Q: What are the target and the starting binder?

A: The target, an Hpt domain-containing protein from Sphingomonadales: MALVRPSASSRRCAMQDVDQQRIAQLLTLLGEERLLALGEQFAAALRDLPTQPPAHIGEILHRLKGSAASLGFPGIAGHLAAAEIGDYQLPQLAGHADGIAPCLLAAIHEASRQR

The starting nanobody: DVQLVESGGGLVQAGGSLRVSCAASGRTISNLAVGWFRQAPGKEREFVAAINGGDGITYYADSVKGRFTISRDSAKNTVYLQMNSLKPEDTAVYYCAADDNPDNVVAVILGKVDYWGQGTQVTVSS

In silico complex, binder last:
């Protein structure tokens, strides 16, 4: 009996709008360890969105939108902006969380090749 | 709105220590991400240190790591930069910077924020 689980293939970077220049800048300023830690904190915040109190969701979305843009994820920032006005669903936003680390790693690896 | 006032700059000999302060008004400092930048004559403004308003985690430029410490005092609504083992290359105007999203320390590290102090001069003599 073989248990077939999906490999890490769904964890490869699938995002097309990652800001490579921003991530390279952050790598220079912070180093890889701190940058990945910030990414993990951001991913955790995305994952938690469906469980946040409704009274606070607007403020949370607004803060995450700024964090997404600063960290180099303008596409996710756009989805967060849409969610602020009800045009994007919270579970779909949370669904991007698993993609953050692979996309940061890919961008870090690319930036490191250029150094 | 948020106002930031730096103080504590001065003249100090190489190897010495100095503490600069950033007093915030208009917001509680735990609700801001705050950092320090510096600008030497003829150079671009550069990141020195930052503290996340939410979790209090600190970040430092490599050139100051181990010598400088950023901290905050909520009772005085003030952020500090303790500068030890000062070198002549630390001579600069030191600026306080803040973002009103306490969880966005990245914006502060990048210097992409709207709130800046007027600066305080630090001069390190050899």
């Amino acid at each position: 009996m073989a248990l077939v689980r999906p490999s890490a293939s769904s964890r490869r970077c699938a995002m097309q709008d990652v800001d490579q220049q921003r991530i390279a800048q952050l790598l220079t300023l912070l180093g890889e360890e701190r940058l990945l830690a910030l990414g993990e904190q951001f991913a955790a915040a995305l994952r938690d969105l469906p469980t946040q109190p409704p009274a606070h969701i607007g403020e949370i979305l607004h803060r995450l939108k700024g964090s997404a843009a600063s960290l180099g994820f303008p596409g996710i920032a756009g989805h967060l902006a849409a969610a602020e006005i009800g045009d994007y669903q919270l579970p779909q936003l949370a669904g991007h969380a698993d993609g953050i680390a692979p996309c940061l790693l890919a961008a870090i690896h690319e930036a490191s090749r250029q150094r | 709105d948020v106002q930031l006032v730096e103080s504590g700059g001065g003249l100090v000999q190489a190897g010495g220590s100095l503490r600069v302060s950033c007093a915030a008004s208009g917001r509680t400092i735990s609700n801001l991400a705050v950092g320090w930048f510096r600008q030497a004559p003829g150079k671009e403004r550069e990141f020195v240190a930052a503290i996340n308003g939410g979790d209090g985690i600190t970040y430092y430029a490599d050139s100051v790591k181990g010598r400088f410490t950023i901290s905050r005092d909520s009772a005085k609504n003030t952020v500090y930069l303790q500068m030890n083992s000062l070198k002549p290359e630390d001579t600069a105007v030191y600026y306080c910077a803040a973002d009103d999203n306490p969880d966005n320390v990245v914006a502060v590290i990048l210097g992409k924020v709207d709130y800046w102090g007027q600066g305080t001069q630090v001069t390190v003599s050899s």

Residues are numbered sequentially along each chain, not by an antibody scheme. All structures and outcomes here are computed predictions, not assay results.

Q: What is the site like?

A: It is helical. The target's Leu26, Leu29, Leu30, Leu38 and Leu71 form a hydrophobic patch, with Arg22, Gln25, Arg34, Gln41, His62, Arg63, Gly66, Ser67 and Ser70 nearby. The nanobody approaches mainly through CDR3, with help from CDR2. Each trial alters the incumbent, the best design so far.

Q: What comes of the first trial, with glutamate in place of both Tyr59 and Ile109, and isoleucine in place of Val105?

A: Predicted binding is greatly reduced, and the variant cannot be placed reliably. In the incumbent, Tyr59 lies against the target's Leu30, Arg34 and Leu38, Ile109 meets Leu29 and Leu30, and Val105 grazes Leu38. Burying charges against leucines is probably costly, though no change is tested alone.

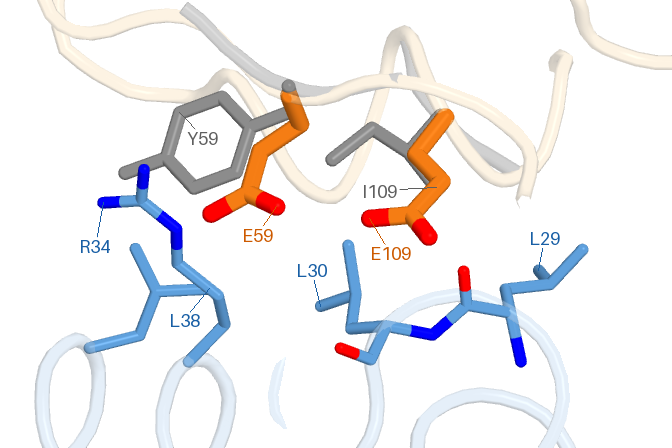
Glutamates in place of Tyr59 and Ile109, laid onto the incumbent's pose by the target's Leu29, Leu30, Arg34 and Leu38, with old side chains gray, new ones orange and target residues blue. Here and below, any dashes link polar atoms that lie close in one sampled model; the description keeps to bonds found in a majority of the models.

Q: And glycine in place of Asp55 in CDR2, with tyrosine in place of Leu110 in CDR3?

A: This scores far below the incumbent, again with an uncertain placement. Asp55 only brushes the target's Gln41, whereas Leu110 nestles against Arg22, Gln25 and Leu26. An aromatic ring may be too bulky there, or glycine may loosen CDR2.

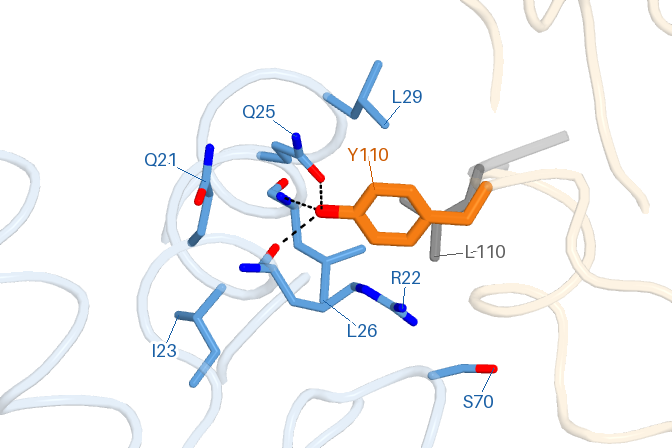
Tyrosine in place of Leu110, near the target's Arg22, Gln25 and Leu26.

Q: How about asparagine in place of Asp55, serine in place of Val106 and glutamate in place of Lys112?

A: The modelled interface improves greatly, and this becomes the incumbent. Lys112 had no lasting contact, but Glu112 forms a salt bridge with the target's Arg22. Ser106 keeps valine's contacts with the target's Leu26 and Ser70 while giving up Leu38 and Leu71, and the binder's Val105 now settles against Leu38. Asn55 still just skims the target's Gln41. The new charge pair is a plausible cause, but the credit belongs to the set.

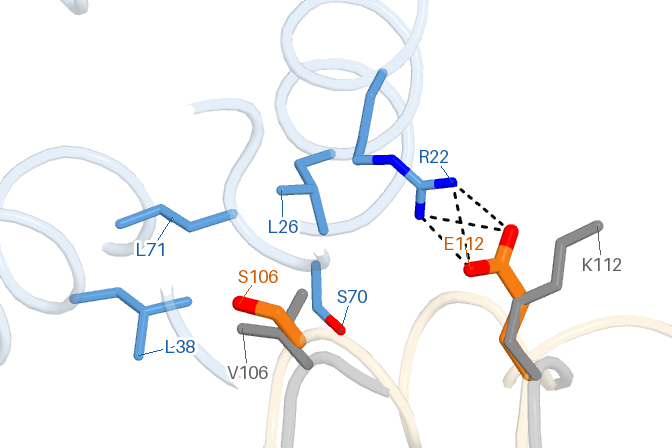
Serine in place of Val106 and glutamate in place of Lys112, with the target's Arg22, Leu26, Leu38, Ser70 and Leu71.

Q: Next, isoleucine in place of Tyr59, tryptophan in place of Asp100 and tyrosine in place of Ser106?

A: The combination is predicted to be very harmful. Trp100 gains contact with the target's His62 and Arg63. Tyr106 leaves Leu26, hydrogen-bonds to the Leu38 backbone and reaches Ser67 and Leu71. Ile59, however, loses the target's Leu30 and the hydrogen bond that Tyr59 makes to Gln41. The added bulk may not repay those losses.

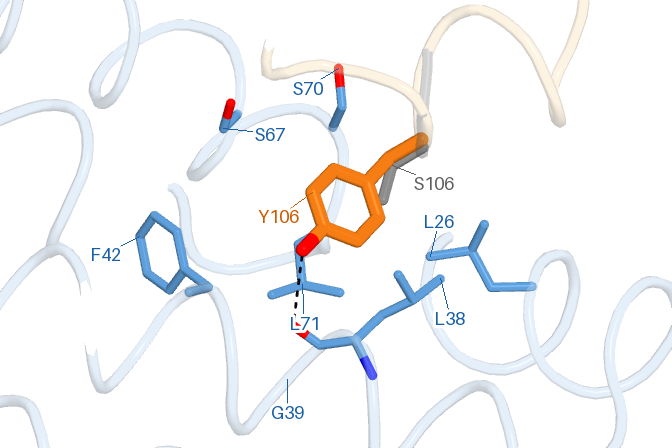
Tyrosine in place of Ser106, among the target's Leu26, Leu38, Ser67, Ser70 and Leu71.

Q: What about valine in place of Ile57 in CDR2 and glycine in place of Ser106?

A: The modelled interface deteriorates sharply. Val57 loses isoleucine's faint contacts with the target's Arg34 and Gln41, and Gly106 hardly reaches Leu26 and Ser70. The binder's Asn104 also loses its hydrogen bond to the target's Gly66 backbone. Glycine may leave a gap and make the loop too flexible.

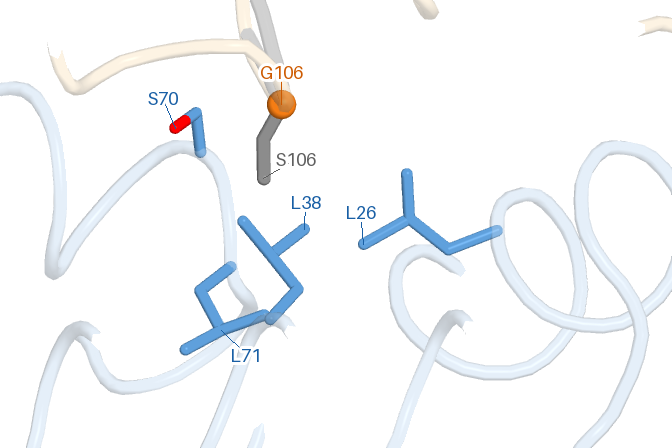
Glycine in place of Ser106, beside the target's Leu26, Leu38, Ser70 and Leu71.

Q: Within CDR3, what do glutamate in place of Asn101 and glutamine in place of Ala107 do?

A: Predicted binding is much reduced. Asn101 rests on the target's Arg63 and hydrogen-bonds to its backbone and to Ser67, whereas Glu101 bonds to His62 instead. Gln107, like alanine, only grazes Ser70. The binder's Asn104 also lets go of Gly66, and its Ser106 of Leu26, suggesting that the loop shifts. Glutamate lacks the amide hydrogens that could bond to a backbone carbonyl.

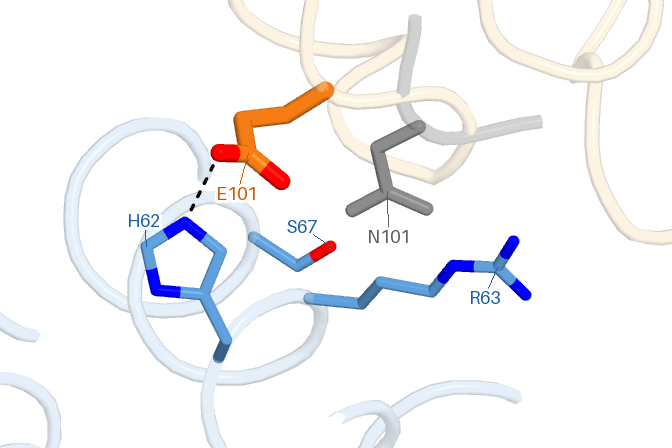
Glutamate in place of Asn101, with the target's His62, Arg63 and Ser67.

Q: And glutamine in place of Pro102, with aspartate in place of Asn104?

A: The pair is predicted to be helpful, and both are carried forward. Gln102 lies against the target's Arg63, as proline did. Asp104 keeps the hydrogen bond to Ser70 but drops the contacts with Gly66 and Ser67. The contacts do not explain the gain, although extra negative charge may suit this arginine-rich site.

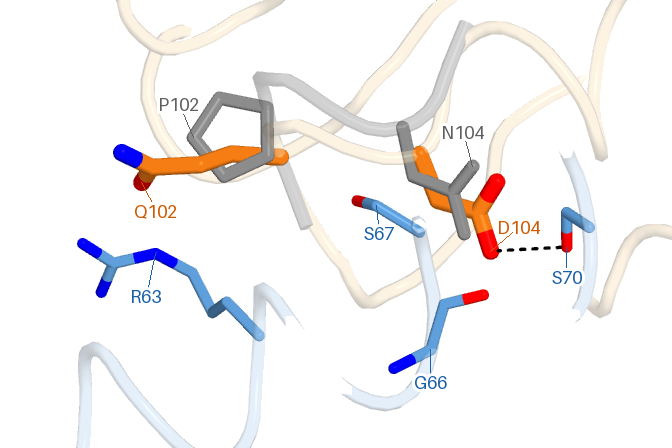
Glutamine in place of Pro102 and aspartate in place of Asn104, by the target's Arg63, Gly66, Ser67 and Ser70.

Q: What follows from arginine in place of Asp100 and asparagine in place of Asp114?

A: Predicted binding is essentially unchanged, so the incumbent stays. Neither CDR3 position engages the target consistently, before or after, which may be why the shift in charge is tolerated.

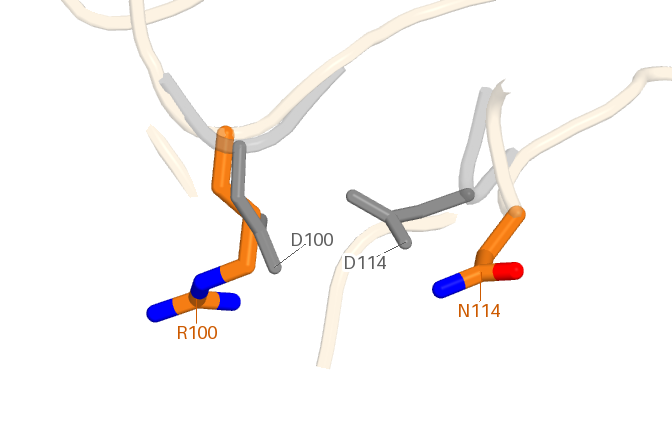
Arginine in place of Asp100 and asparagine in place of Asp114, with no target residue close enough to draw.

Q: And aspartate in place of Asn31 in CDR1, with leucine in place of Asp99 in CDR3?

A: This scores above the incumbent and replaces it. Neither position holds a contact with the target in either design, but the binder's Asp104 now leans on the target's Ser67. The effect may be indirect, through loop shape.

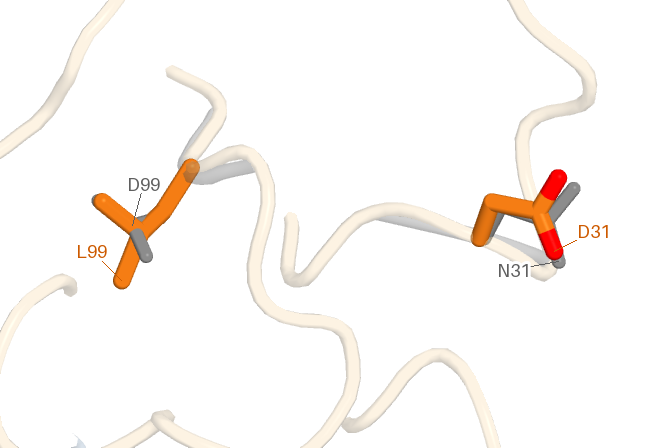
Aspartate in place of Asn31 and leucine in place of Asp99, with no target residue within drawing range.

Q: What happens with histidine in place of Asn101 and phenylalanine in place of Ile109?

A: These changes are predicted to be very harmful, leaving no dependable binding arrangement. In the incumbent, Asn101 bonds to the target's Arg63 backbone and Ile109 fits against Leu26, Leu29 and Leu30. Either ring could crowd a close fit.

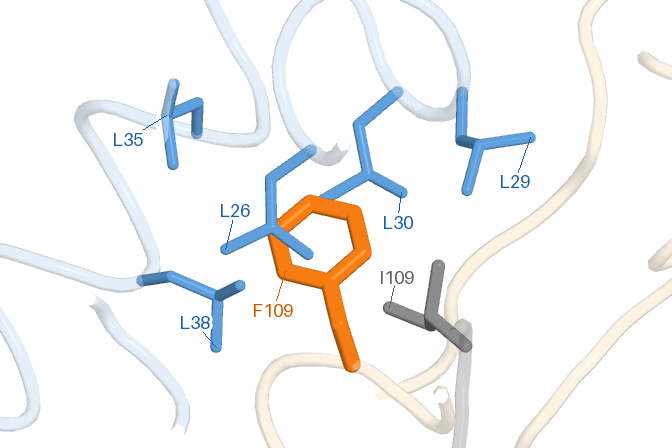
Phenylalanine in place of Ile109, laid onto the incumbent's pose near the target's Leu26, Leu29 and Leu30.

Q: How do leucine in place of Asn101 and asparagine in place of Ser106 fare?

A: They score far below the incumbent, and the complex is too uncertain to read. Leucine's side chain cannot hydrogen-bond to the target's Arg63 backbone, and asparagine may be too large for serine's spot by Leu26 and Ser70.

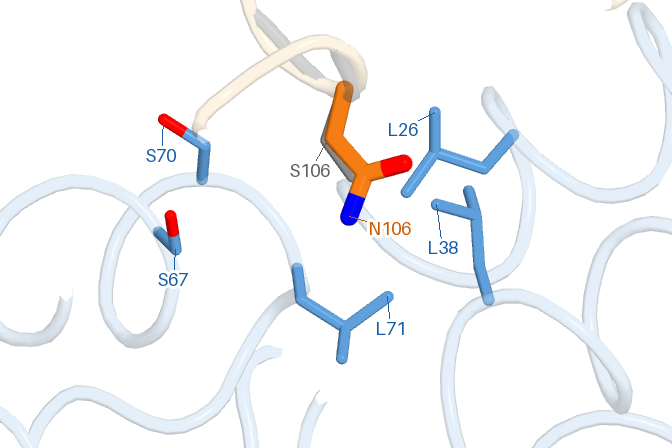
Asparagine in place of Ser106, overlaid on the incumbent's pose among the target's Leu26, Leu38, Ser67, Ser70 and Leu71.

Q: What of leucine in place of both Asn55 and Ile109?

A: The modelled interface deteriorates. Leu55 loses the light contact with the target's Gln41. Leu109 keeps Leu26 and Leu30 but cedes Leu29 to the binder's Leu110, while Val105 comes away from the target's Leu38. Leucine and isoleucine are the same size, so branching may matter at 109.

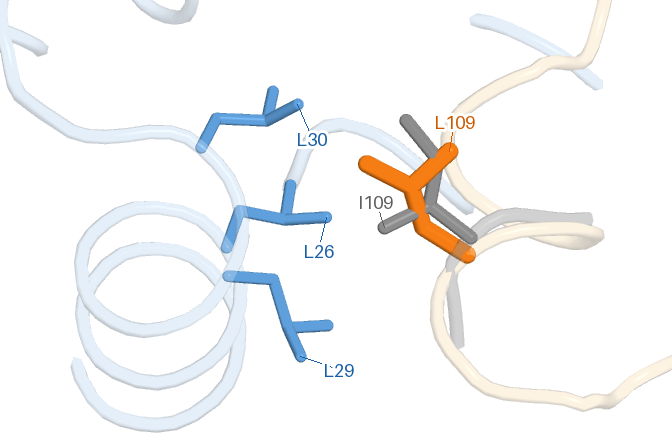
Leucine in place of Ile109, against the target's Leu26, Leu29 and Leu30.

Q: And methionine in place of Val105, valine in place of Ile109 and arginine in place of Glu112?

A: Predicted binding is reduced. Met105 still meets the target's Leu38, but the shorter Val109 no longer reaches Leu26. Arg112 trades the salt bridge for a like charge beside the target's Arg22. Both repulsion and thinner packing could contribute.

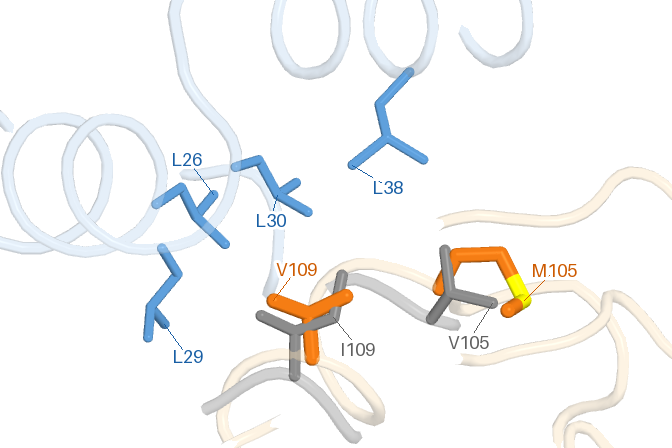
Methionine in place of Val105 and valine in place of Ile109, with the target's Leu26, Leu29, Leu30 and Leu38.

Q: How about histidine in place of Tyr59 and glutamate in place of Asp103?

A: The modelled interface deteriorates badly. His59 loses the target's Leu30 and only skims Leu38 and Gln41. Glu103 touches Arg63 without aspartate's salt bridge, and the binder's Val105 leaves Leu38. New hydrogen bonds, from the Glu103 backbone to the target's Ser67 and from the binder's Gln102 to Arg63, evidently do not compensate. Reach seems to matter at both positions.

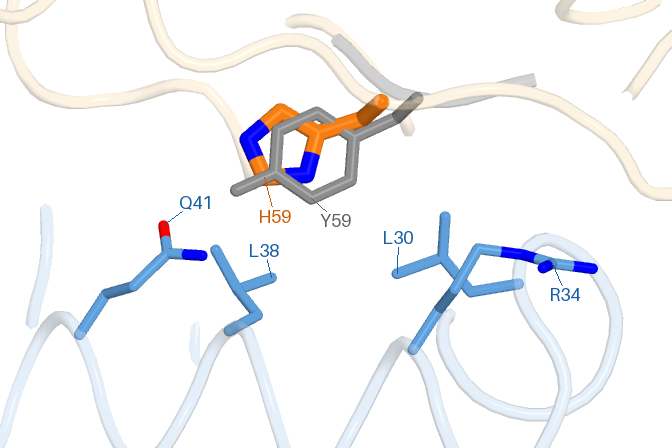
Histidine in place of Tyr59, near the target's Leu30, Arg34, Leu38 and Gln41.

Q: And serine in place of Ile57, with tryptophan in place of Asn101?

A: The variant scores far below the incumbent and cannot be positioned with confidence. Ile57 now sits against the target's Gln41, which serine may be too short to reach. Tryptophan probably overfills asparagine's place beside Arg63.

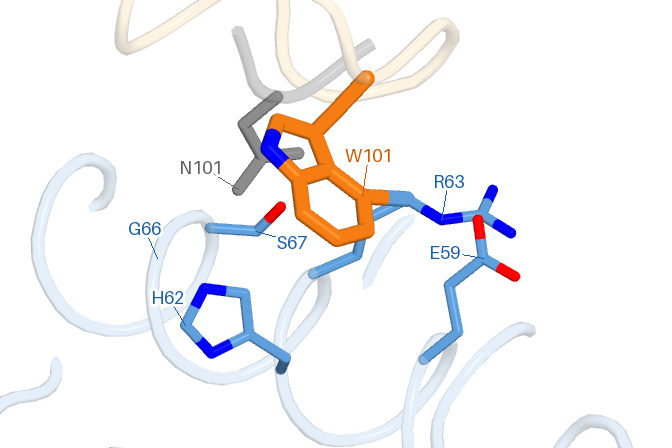
Tryptophan in place of Asn101, with the target's Glu59, His62, Arg63, Gly66 and Ser67.

Q: Which design is best overall?

A: The incumbent from the ninth trial: DVQLVESGGGLVQAGGSLRVSCAASGRTISDLAVGWFRQAPGKEREFVAAINGGNGITYYADSVKGRFTISRDSAKNTVYLQMNSLKPEDTAVYYCAALDNQDDVSAVILGEVDYWGQGTQVTVSS

It carries Asp31, Asn55, Leu99, Gln102, Asp104, Ser106 and Glu112. It scores far above the start, and its interface is predicted with confidence.

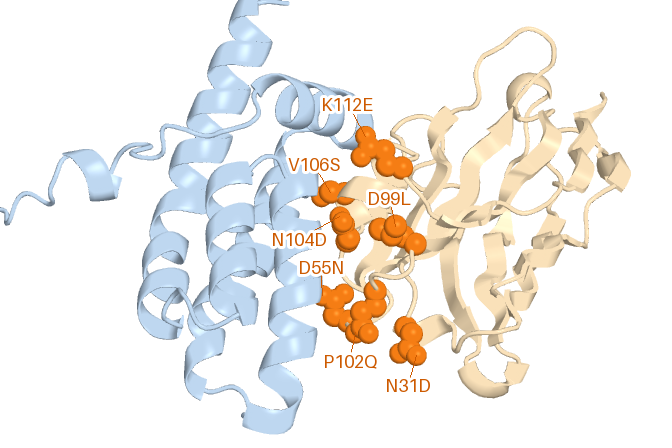
The whole final complex, with the target pale blue, the binder pale orange and side chains that differ from the start as orange spheres.

Q: What does this target want from a binder?

A: Changes always came in groups, so single-position preferences are inferences. The predictions favor covering the target's leucine patch with the binder's aliphatic Val105, Ile109 and Leu110, with a small serine at 106. In CDR2 they favor Tyr59, whose ring meets the target's Leu30 and Leu38 while it hydrogen-bonds to Gln41, and Ile57 against that same glutamine.

Around the patch they favor well-placed polar groups: the binder's Asn101 at the target's Arg63 backbone, Gln102 alongside Arg63, Asp103 and Glu112 paired with Arg63 and Arg22 respectively, and Asp104 bonded to Ser70. They argue against replacing Asn101, Tyr59 or Ile109, even with similar residues, and against charge on the leucines, glycine or bulk at 106, an aromatic ring at 110, and a positive side chain facing the target's Arg22.